Shaping a nanobody against crystal protein ET79

A protein surface made of strands and loops poses a mixed chemical problem. Greasy side chains lie beside charges and exposed backbone groups, and a binder has to cover the former while making up for the water it strips from the latter. Here that surface belongs to crystal protein ET79 from Pseudomonas, and the binder is a nanobody of 126 residues. Nothing was tested at the bench: every structure and every effect on binding is a model's prediction.

The target sequence: MAARSVDVYFENYLNYSLSLKQDSLKLDHGIWDIYPPQKIVQADSGTPGKGHWKTESDGFATGTEGSCTYAFYDAAADQICYVNVHWDDPYAGSNEYDITTDSVNAKVSYSGGDGDNASVTFKIEPR

The starting nanobody: QVQLVESGGGLVQAGDSLRLSCAASGRTLSDYAMGWFRQALGKEREFVAVINWDSDFSYYTDSVKGRFTISRDNAKNTVYLQMNSLKPEDTAVYYCARSTWKGGKIGLKPERYEYWGQGTQVTVSS

Predicted structure:
Amino acid sequence: MAARSVDVYFENYLNYSLSLKQDSLKLDHGIWDIYPPQKIVQADSGTPGKGHWKTESDGFATGTEGSCTYAFYDAAADQICYVNVHWDDPYAGSNEYDITTDSVNAKVSYSGGDGDNASVTFKIEPR
Amino acid sequence: QVQLVESGGGLVQAGDSLRLSCAASGRTLSDYAMGWFRQALGKEREFVAVINWDSDFSYYTDSVKGRFTISRDNAKNTVYLQMNSLKPEDTAVYYCARSTWKGGKIGLKPERYEYWGQGTQVTVSS
């Protein structure tokens, strides 16, 4: 087991699929164990589309930190919108997570993510 | 003023490939998202594909995903649509268009586009 790891779970409650933005994958610390999927499907009858990825520390006394961006078409706004996801499980200090979107019709949140070998769930849903 | 000229259309059989080109004159495309639209006989113009100004993002209507690829060459002021595995339902006049919005903002409706080419016919026989 790596000294630090983050399992990222993503739940898409929108009626739009999310597509991984080309060249958005960034890993400031650590290595990829599971890459983010190219697509996170739309919700179906209240069941969210799901994504999962994982990063981990590379060696001793080090953490893991990364980011990626998904895009979707917000039909009500007629605009391609982005969802930015960031996770940081440092060797020292508290874990930090952030999720943002430029869609006025969606809201984002996260839960969990405590501990050295953390599991965090990010969500996007209709506002 | 921008003039857009599409080329590369033609008559092909189902399963064939075509590559459409859209060359601009007058003004640069390099700061604008570019889109491809199509209009089949008796139907409204529909969105096909869009590419961001710096090519970092492309988006496709569902019926062409995995078969069509939009690309751009800003040095040549040109946008391309590679169409593979063509089907009879792809038969249409194809138009390229430049977004009204400078920069990274992208819409898919025709109202978001201010300059249009004359169109190039693609006909796919079964």

Numbering runs sequentially along each chain, not by an antibody scheme. At the start, the nanobody reaches the target with its CDR2 and CDR3 loops. In CDR2, Asp56 pairs with target Lys21, while Phe57 and Tyr59 lie against target Ile80 and its neighbours. CDR3 runs along the target from Ala77 to Ile80. Each mutant is made from, and compared with, the best design so far, called the incumbent.

Does G104Y+R112T improve or worsen binding to the target? Prediction: it worsens it greatly.

In the incumbent's CDR3, Gly104 only grazes target Tyr82, whereas Arg112 forms a salt bridge with target Asp78 and hydrogen bonds to the backbone of target Ala77. The mutant cannot be placed reliably on the target. Losing the arginine's charge and reach is a plausible cause, though the bulky tyrosine may also contribute.

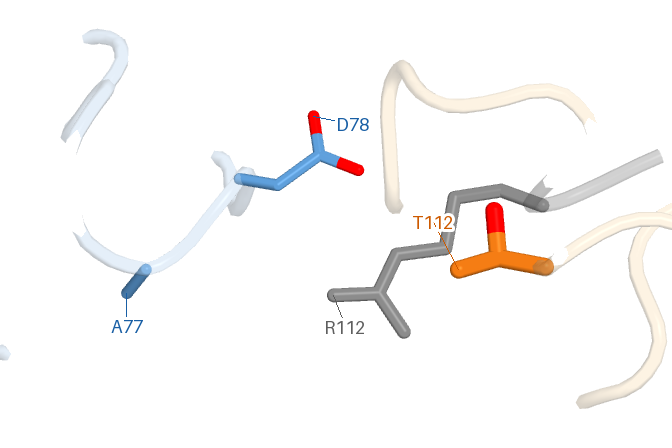
R112T beside target Ala77 and Asp78, with the old side chain gray, the new one orange and target residues blue. Here and below, any dashes link polar atoms that lie close in one sampled model; some don't hold up in repeat predictions, and the text doesn't count them.

Does L108W hurt or help binding? Prediction: it hurts badly.

Leu108, in CDR3, rests against target Tyr73 and Ile80 while its backbone hydrogen bonds to target Asp78. With tryptophan there, the model finds no convincing arrangement. Both residues are hydrophobic, so the larger ring probably just does not fit.

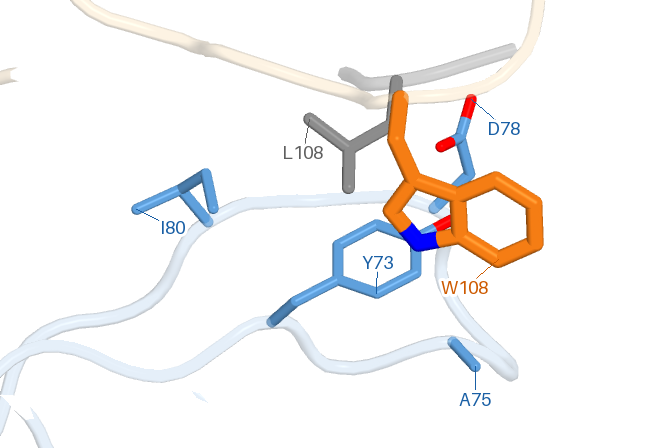
L108W laid onto the earlier design's pose, with target Tyr73, Ala75, Asp78 and Ile80.

Can G104N+G107R+K109R be regarded as beneficial for engaging the target? Prediction: no, it is strongly detrimental.

In the incumbent, Gly104 brushes target Tyr82, Gly107 brushes target Asp78, and Lys109 holds that aspartate through packing and a backbone hydrogen bond. The mutant's placement is too uncertain to read. Arginines near an acid sound attractive, but replacing glycines may deny CDR3 the shape it needs.

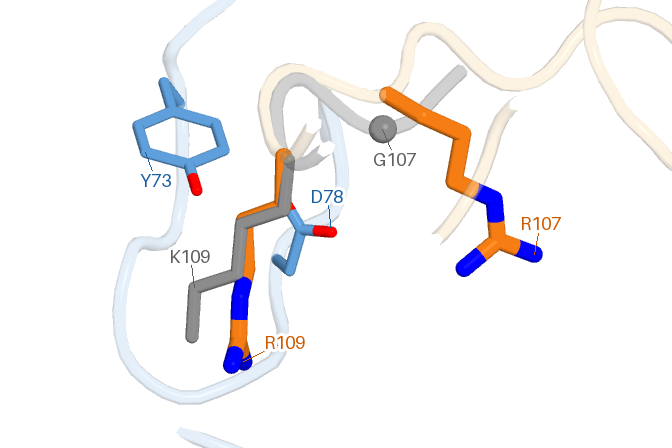
K109R and G107R laid onto the earlier design's pose, with target Tyr73 and Asp78.

Is the Y59W+G103K mutant worse at binding than the incumbent? Prediction: no, it is better.

Binder Tyr59 covers target Tyr73 and Ile80. Tryptophan keeps both and extends along the strand to Ala71 and Phe72, while binder Arg112 gains a hydrogen bond to the backbone of target Asp78. Position 103 in CDR3 has no lasting contact before or after, so the broader ring is the likelier explanation, though this pair does not isolate it. The mutant becomes the incumbent.

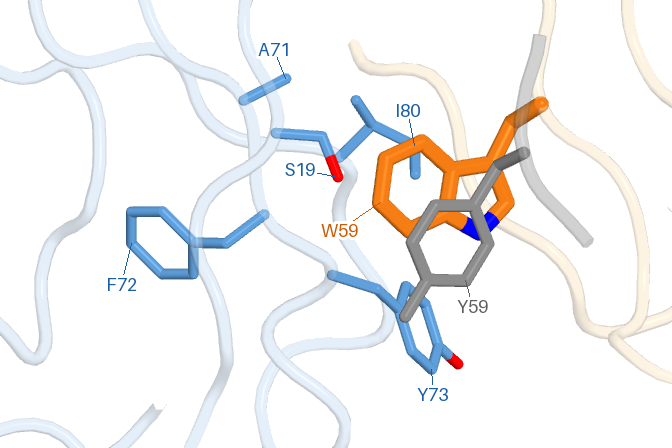
Y59W with target Ser19, Ala71, Phe72, Tyr73 and Ile80.

Does S55D improve or worsen binding? Prediction: neither; it looks neutral.

Neither serine nor aspartate at this CDR2 position holds a contact with the target, so the added charge appears to have no partner. The incumbent stays.

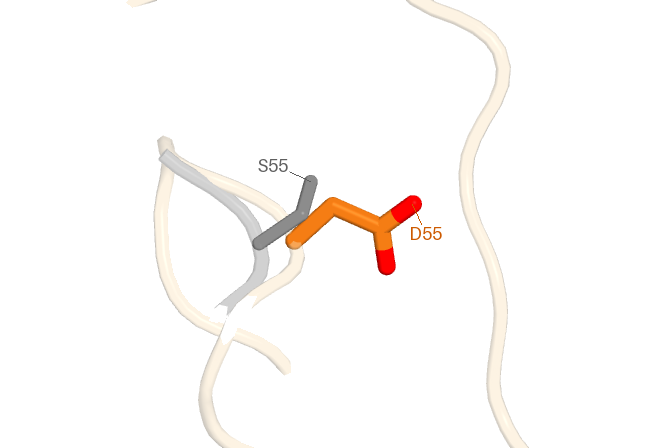
S55D, with no target residue close enough to draw.

Does L29I+D56S+W59Y hurt or help the nanobody's binding? Prediction: it hurts a great deal.

Binder Ser56 only skims target Lys21 and Asp23, where Asp56 has a salt bridge to the lysine, and Tyr59 gives up target Ala71 and Phe72. Position 29 in CDR1 stays out of the interface. Elsewhere, binder Lys105 leaves target Gln79, and Arg112 loses its bond to the backbone of target Asp78. Shedding a charge pair and aromatic coverage together probably explains the drop.

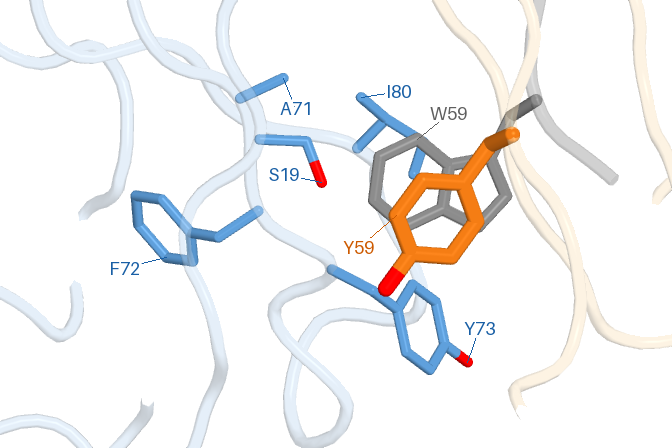
W59Y with target Ser19, Ala71, Phe72, Tyr73 and Ile80.

Is K109G beneficial for engaging the target? Prediction: no, it is detrimental.

Glycine preserves the backbone hydrogen bond to target Asp78 but has no side chain to lay against it. Binder Glu111 also ends up near that aspartate, acid facing acid. Lost packing and less favorable charge could both contribute.

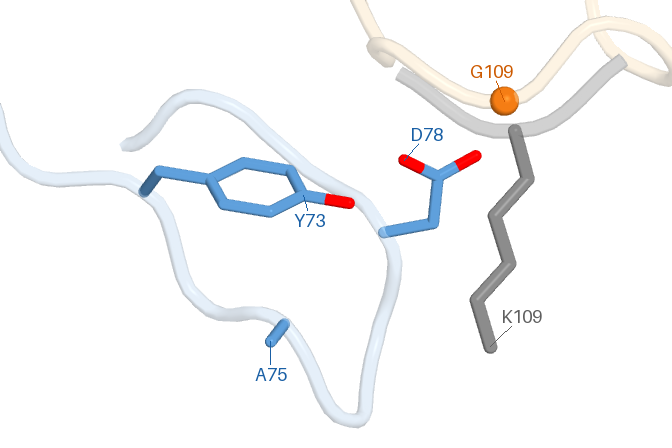
K109G with target Tyr73, Ala75 and Asp78.

Is the D31N+E111K mutant a worse binder than the incumbent? Prediction: no, it is about equivalent.

Position 31 in CDR1 and position 111 in CDR3 make no persistent target contact in either form. The nanobody becomes more positive to no evident benefit, and the pair is not kept.

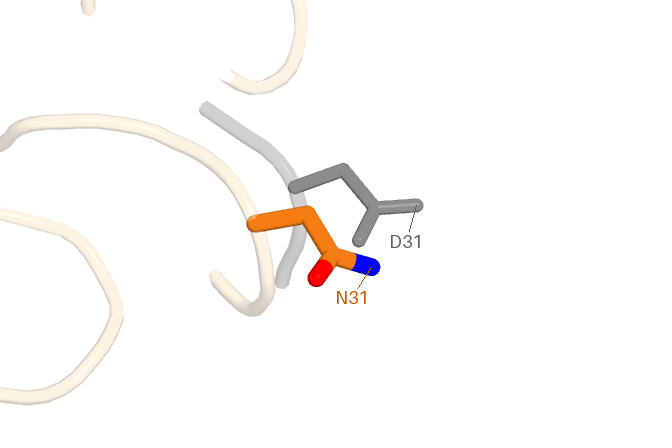
D31N, with no target residue near enough to show.

Does S55D+E111K improve or worsen binding? Prediction: neither; it comes out about the same.

This adds an acid to CDR2 and reverses a charge in CDR3, but neither position engages the target before or after. The incumbent still carries only Y59W+G103K.

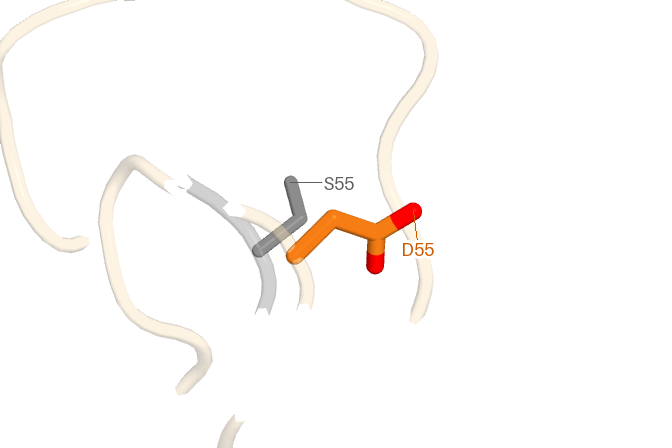
S55D, with no target residue within drawing range.

Does S55D+D56G+T100N hurt or help binding? Prediction: it helps.

Gly56 surrenders the salt bridge to target Lys21, and Asp55 takes it over. Binder Trp59 also gains contact with target Ser19, while position 100 in CDR3 remains off the interface. Since S55D alone is neutral, the glycine may let the loop turn Asp55 toward the lysine, or simply remove a competing acid, though a role for T100N cannot be excluded. All three changes are carried forward.

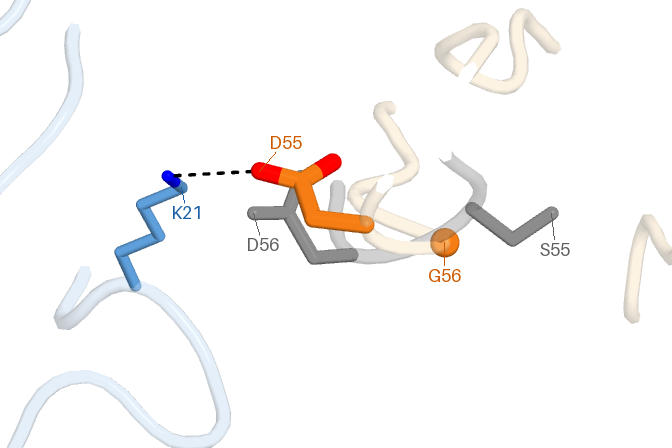
D56G and S55D with target Lys21.

Can F57Y be counted as beneficial for binding? Prediction: no, it is detrimental.

Phe57 in CDR2 sits against target Lys21, Ala71, Ile80 and Tyr82. Tyrosine loses Ile80, and binder Trp59 slips away from target Ser19. The only chemical addition is a hydroxyl, which may shift the ring by demanding room or water in a largely nonpolar spot.

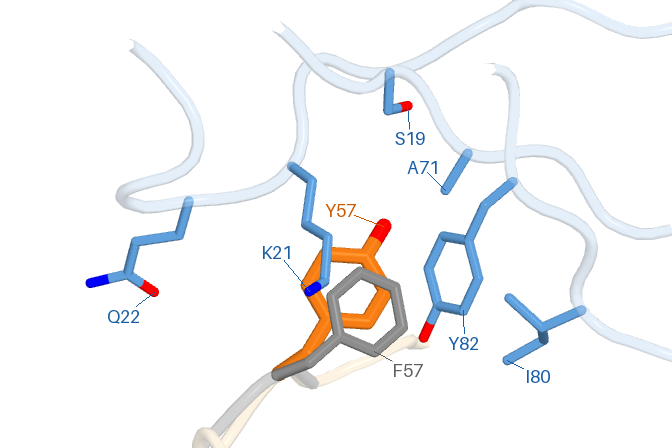
F57Y with target Ser19, Lys21, Gln22, Ala71, Ile80 and Tyr82.

Is the G107R+L108I mutant worse at binding than the incumbent? Prediction: yes, it is far worse.

Binder Ile108 retains target Tyr73 and the backbone bond to Asp78 but loses Ile80, and binder Arg112 loses its hydrogen bonds to the target backbone at Ala77 and Asp78. There are gains: Arg107 leans on target Asp78, and binder Lys105 meets target Asp102 with a salt bridge, packing and a hydrogen bond. These apparently cannot make up for disturbing the original fit of CDR3.

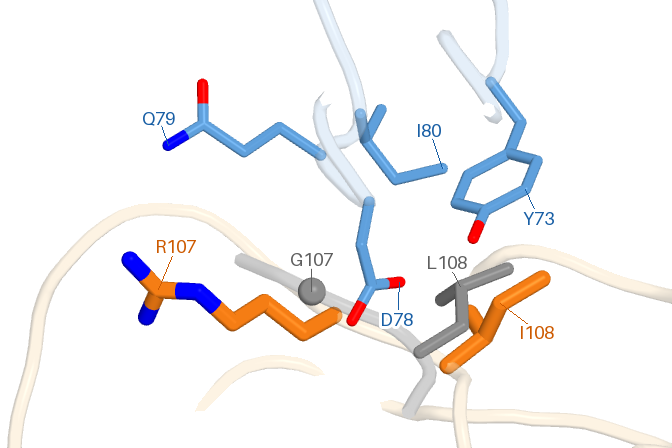
L108I and G107R with target Tyr73, Asp78, Gln79 and Ile80.

Does I106N+L108N improve or worsen binding? Prediction: it worsens it sharply.

In the incumbent, Ile106 lies against target Ile80 and hydrogen bonds with it backbone to backbone, while Leu108 covers target Tyr73 and Ile80. The mutant yields no trustworthy complex. Asparagine is roughly similar in size but polar, which suggests this patch needs hydrocarbon at one or both positions.

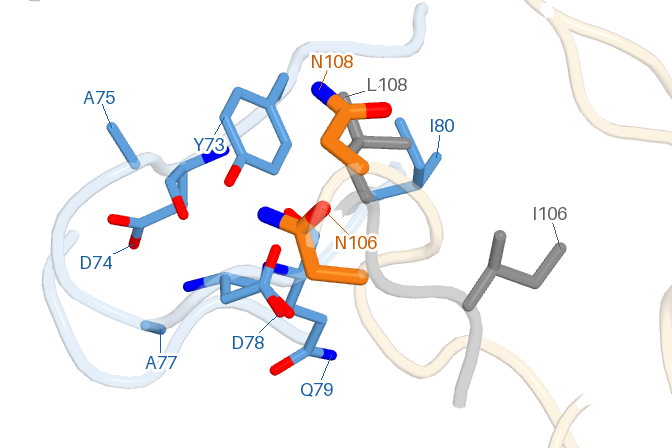
I106N and L108N laid onto the earlier design's pose, with target residues including Tyr73, Asp78, Gln79 and Ile80.

Does G107E+R112S hurt or help binding? Prediction: it hurts.

Ser112 hardly reaches target Asp78, so the arginine's salt bridge and its bonds to the target backbone disappear. Glu107 meanwhile presses against that same aspartate. Removing a positive partner and supplying a negative one probably suits this acidic spot poorly, though the two effects cannot be separated.

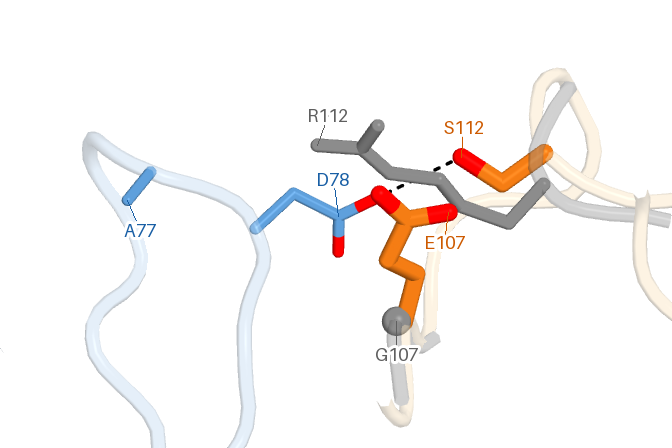
R112S and G107E with target Ala77 and Asp78.

Can D31N on its own be regarded as beneficial for engaging the target? Prediction: yes, it is beneficial.

This CDR1 position still has no stable contact with the target, but Trp101 in CDR3 now settles against target Gln79. The effect may be indirect. The contacts do not explain why the change helps here yet is neutral alongside E111K in an earlier incumbent. D31N is kept.

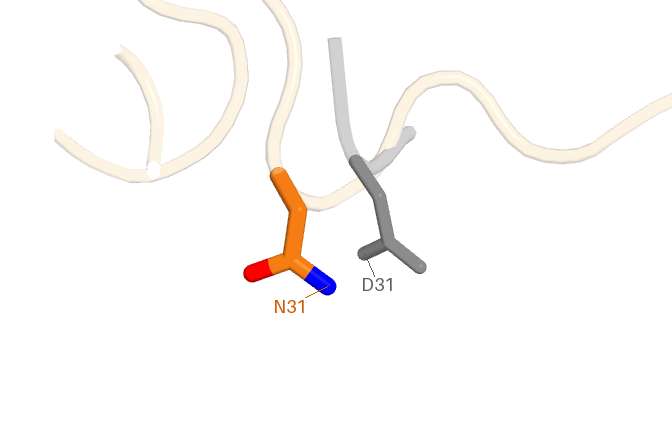
D31N, with no target residue close enough to appear.

Is the L108P mutant worse at binding than the incumbent? Prediction: yes, much worse.

The nanobody adopts a different pose, with Pro108 against target Trp32, Asp33 and Tyr35 instead of Tyr73 and Ile80. Proline constrains the backbone and has no amide hydrogen to donate, so it probably cannot reproduce leucine's packing or its hydrogen bond to target Asp78.

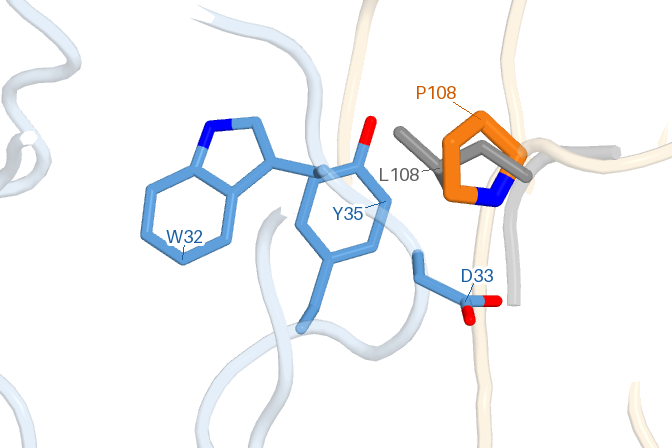
L108P with target Trp32, Asp33 and Tyr35, the old binder laid onto the new pose.

Does W59Y improve or worsen binding? Prediction: it worsens it greatly.

Tyrosine keeps target Tyr73 and Ile80 but lets go of Ser19, Ala71 and Phe72, and binder Trp101 parts from target Gln79. New packing by binder Asp55, Lys105 and Arg112 does not compensate. This lone reversal isolates the value of Trp59, which most likely lies in its wider coverage of the strand.

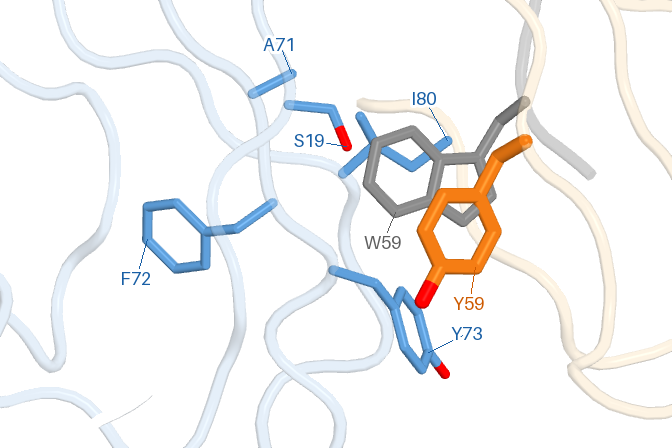
W59Y beside target Ser19, Ala71, Phe72, Tyr73 and Ile80.

The best design overall carries D31N+S55D+D56G+Y59W+T100N+G103K. Its interface is modelled with confidence, and it is predicted to bind far better than the starting nanobody.

Its sequence: QVQLVESGGGLVQAGDSLRLSCAASGRTLSNYAMGWFRQALGKEREFVAVINWDDGFSWYTDSVKGRFTISRDNAKNTVYLQMNSLKPEDTAVYYCARSNWKKGKIGLKPERYEYWGQGTQVTVSS

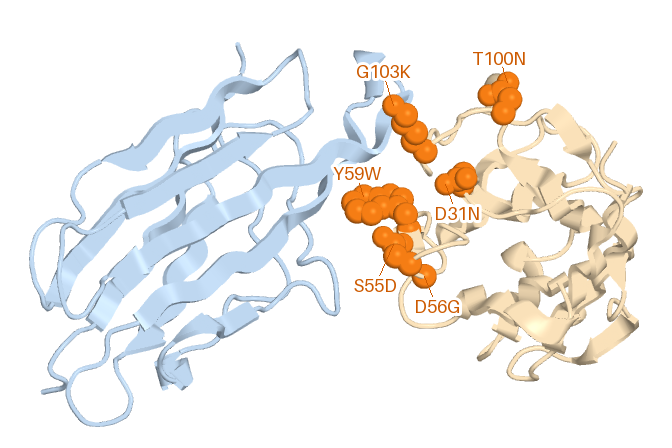
The whole final complex, with the target pale blue, the binder pale orange and side chains that differ from the start as orange spheres.

What does ET79 want from a binder? The predictions favor well-fitted hydrophobic cover over the target strands bearing Ala71, Tyr73 and Ile80. On the nanobody, that means tryptophan at 59, phenylalanine at 57 and leucine at 108, with Ile106 adding packing and a backbone pairing to target Ile80, and Trp101 resting on target Gln79.

Around that patch they favor complementary charges. Target Lys21 takes an aspartate, which in the best design sits at binder position 55 beside a glycine at 56. Target Asp78 takes Arg112, the side chain of Lys109 and hydrogen bonds from the binder backbone at 108 and 109.

The predictions argue against tyrosine at binder positions 57 and 59, tryptophan or proline at 108, and glycine at 109. Mutants that shorten Arg112, replace Gly104 or Gly107, put isoleucine at 108 or make 106 and 108 polar also fare poorly, although those changes appear only in combinations, so the case against each is less certain.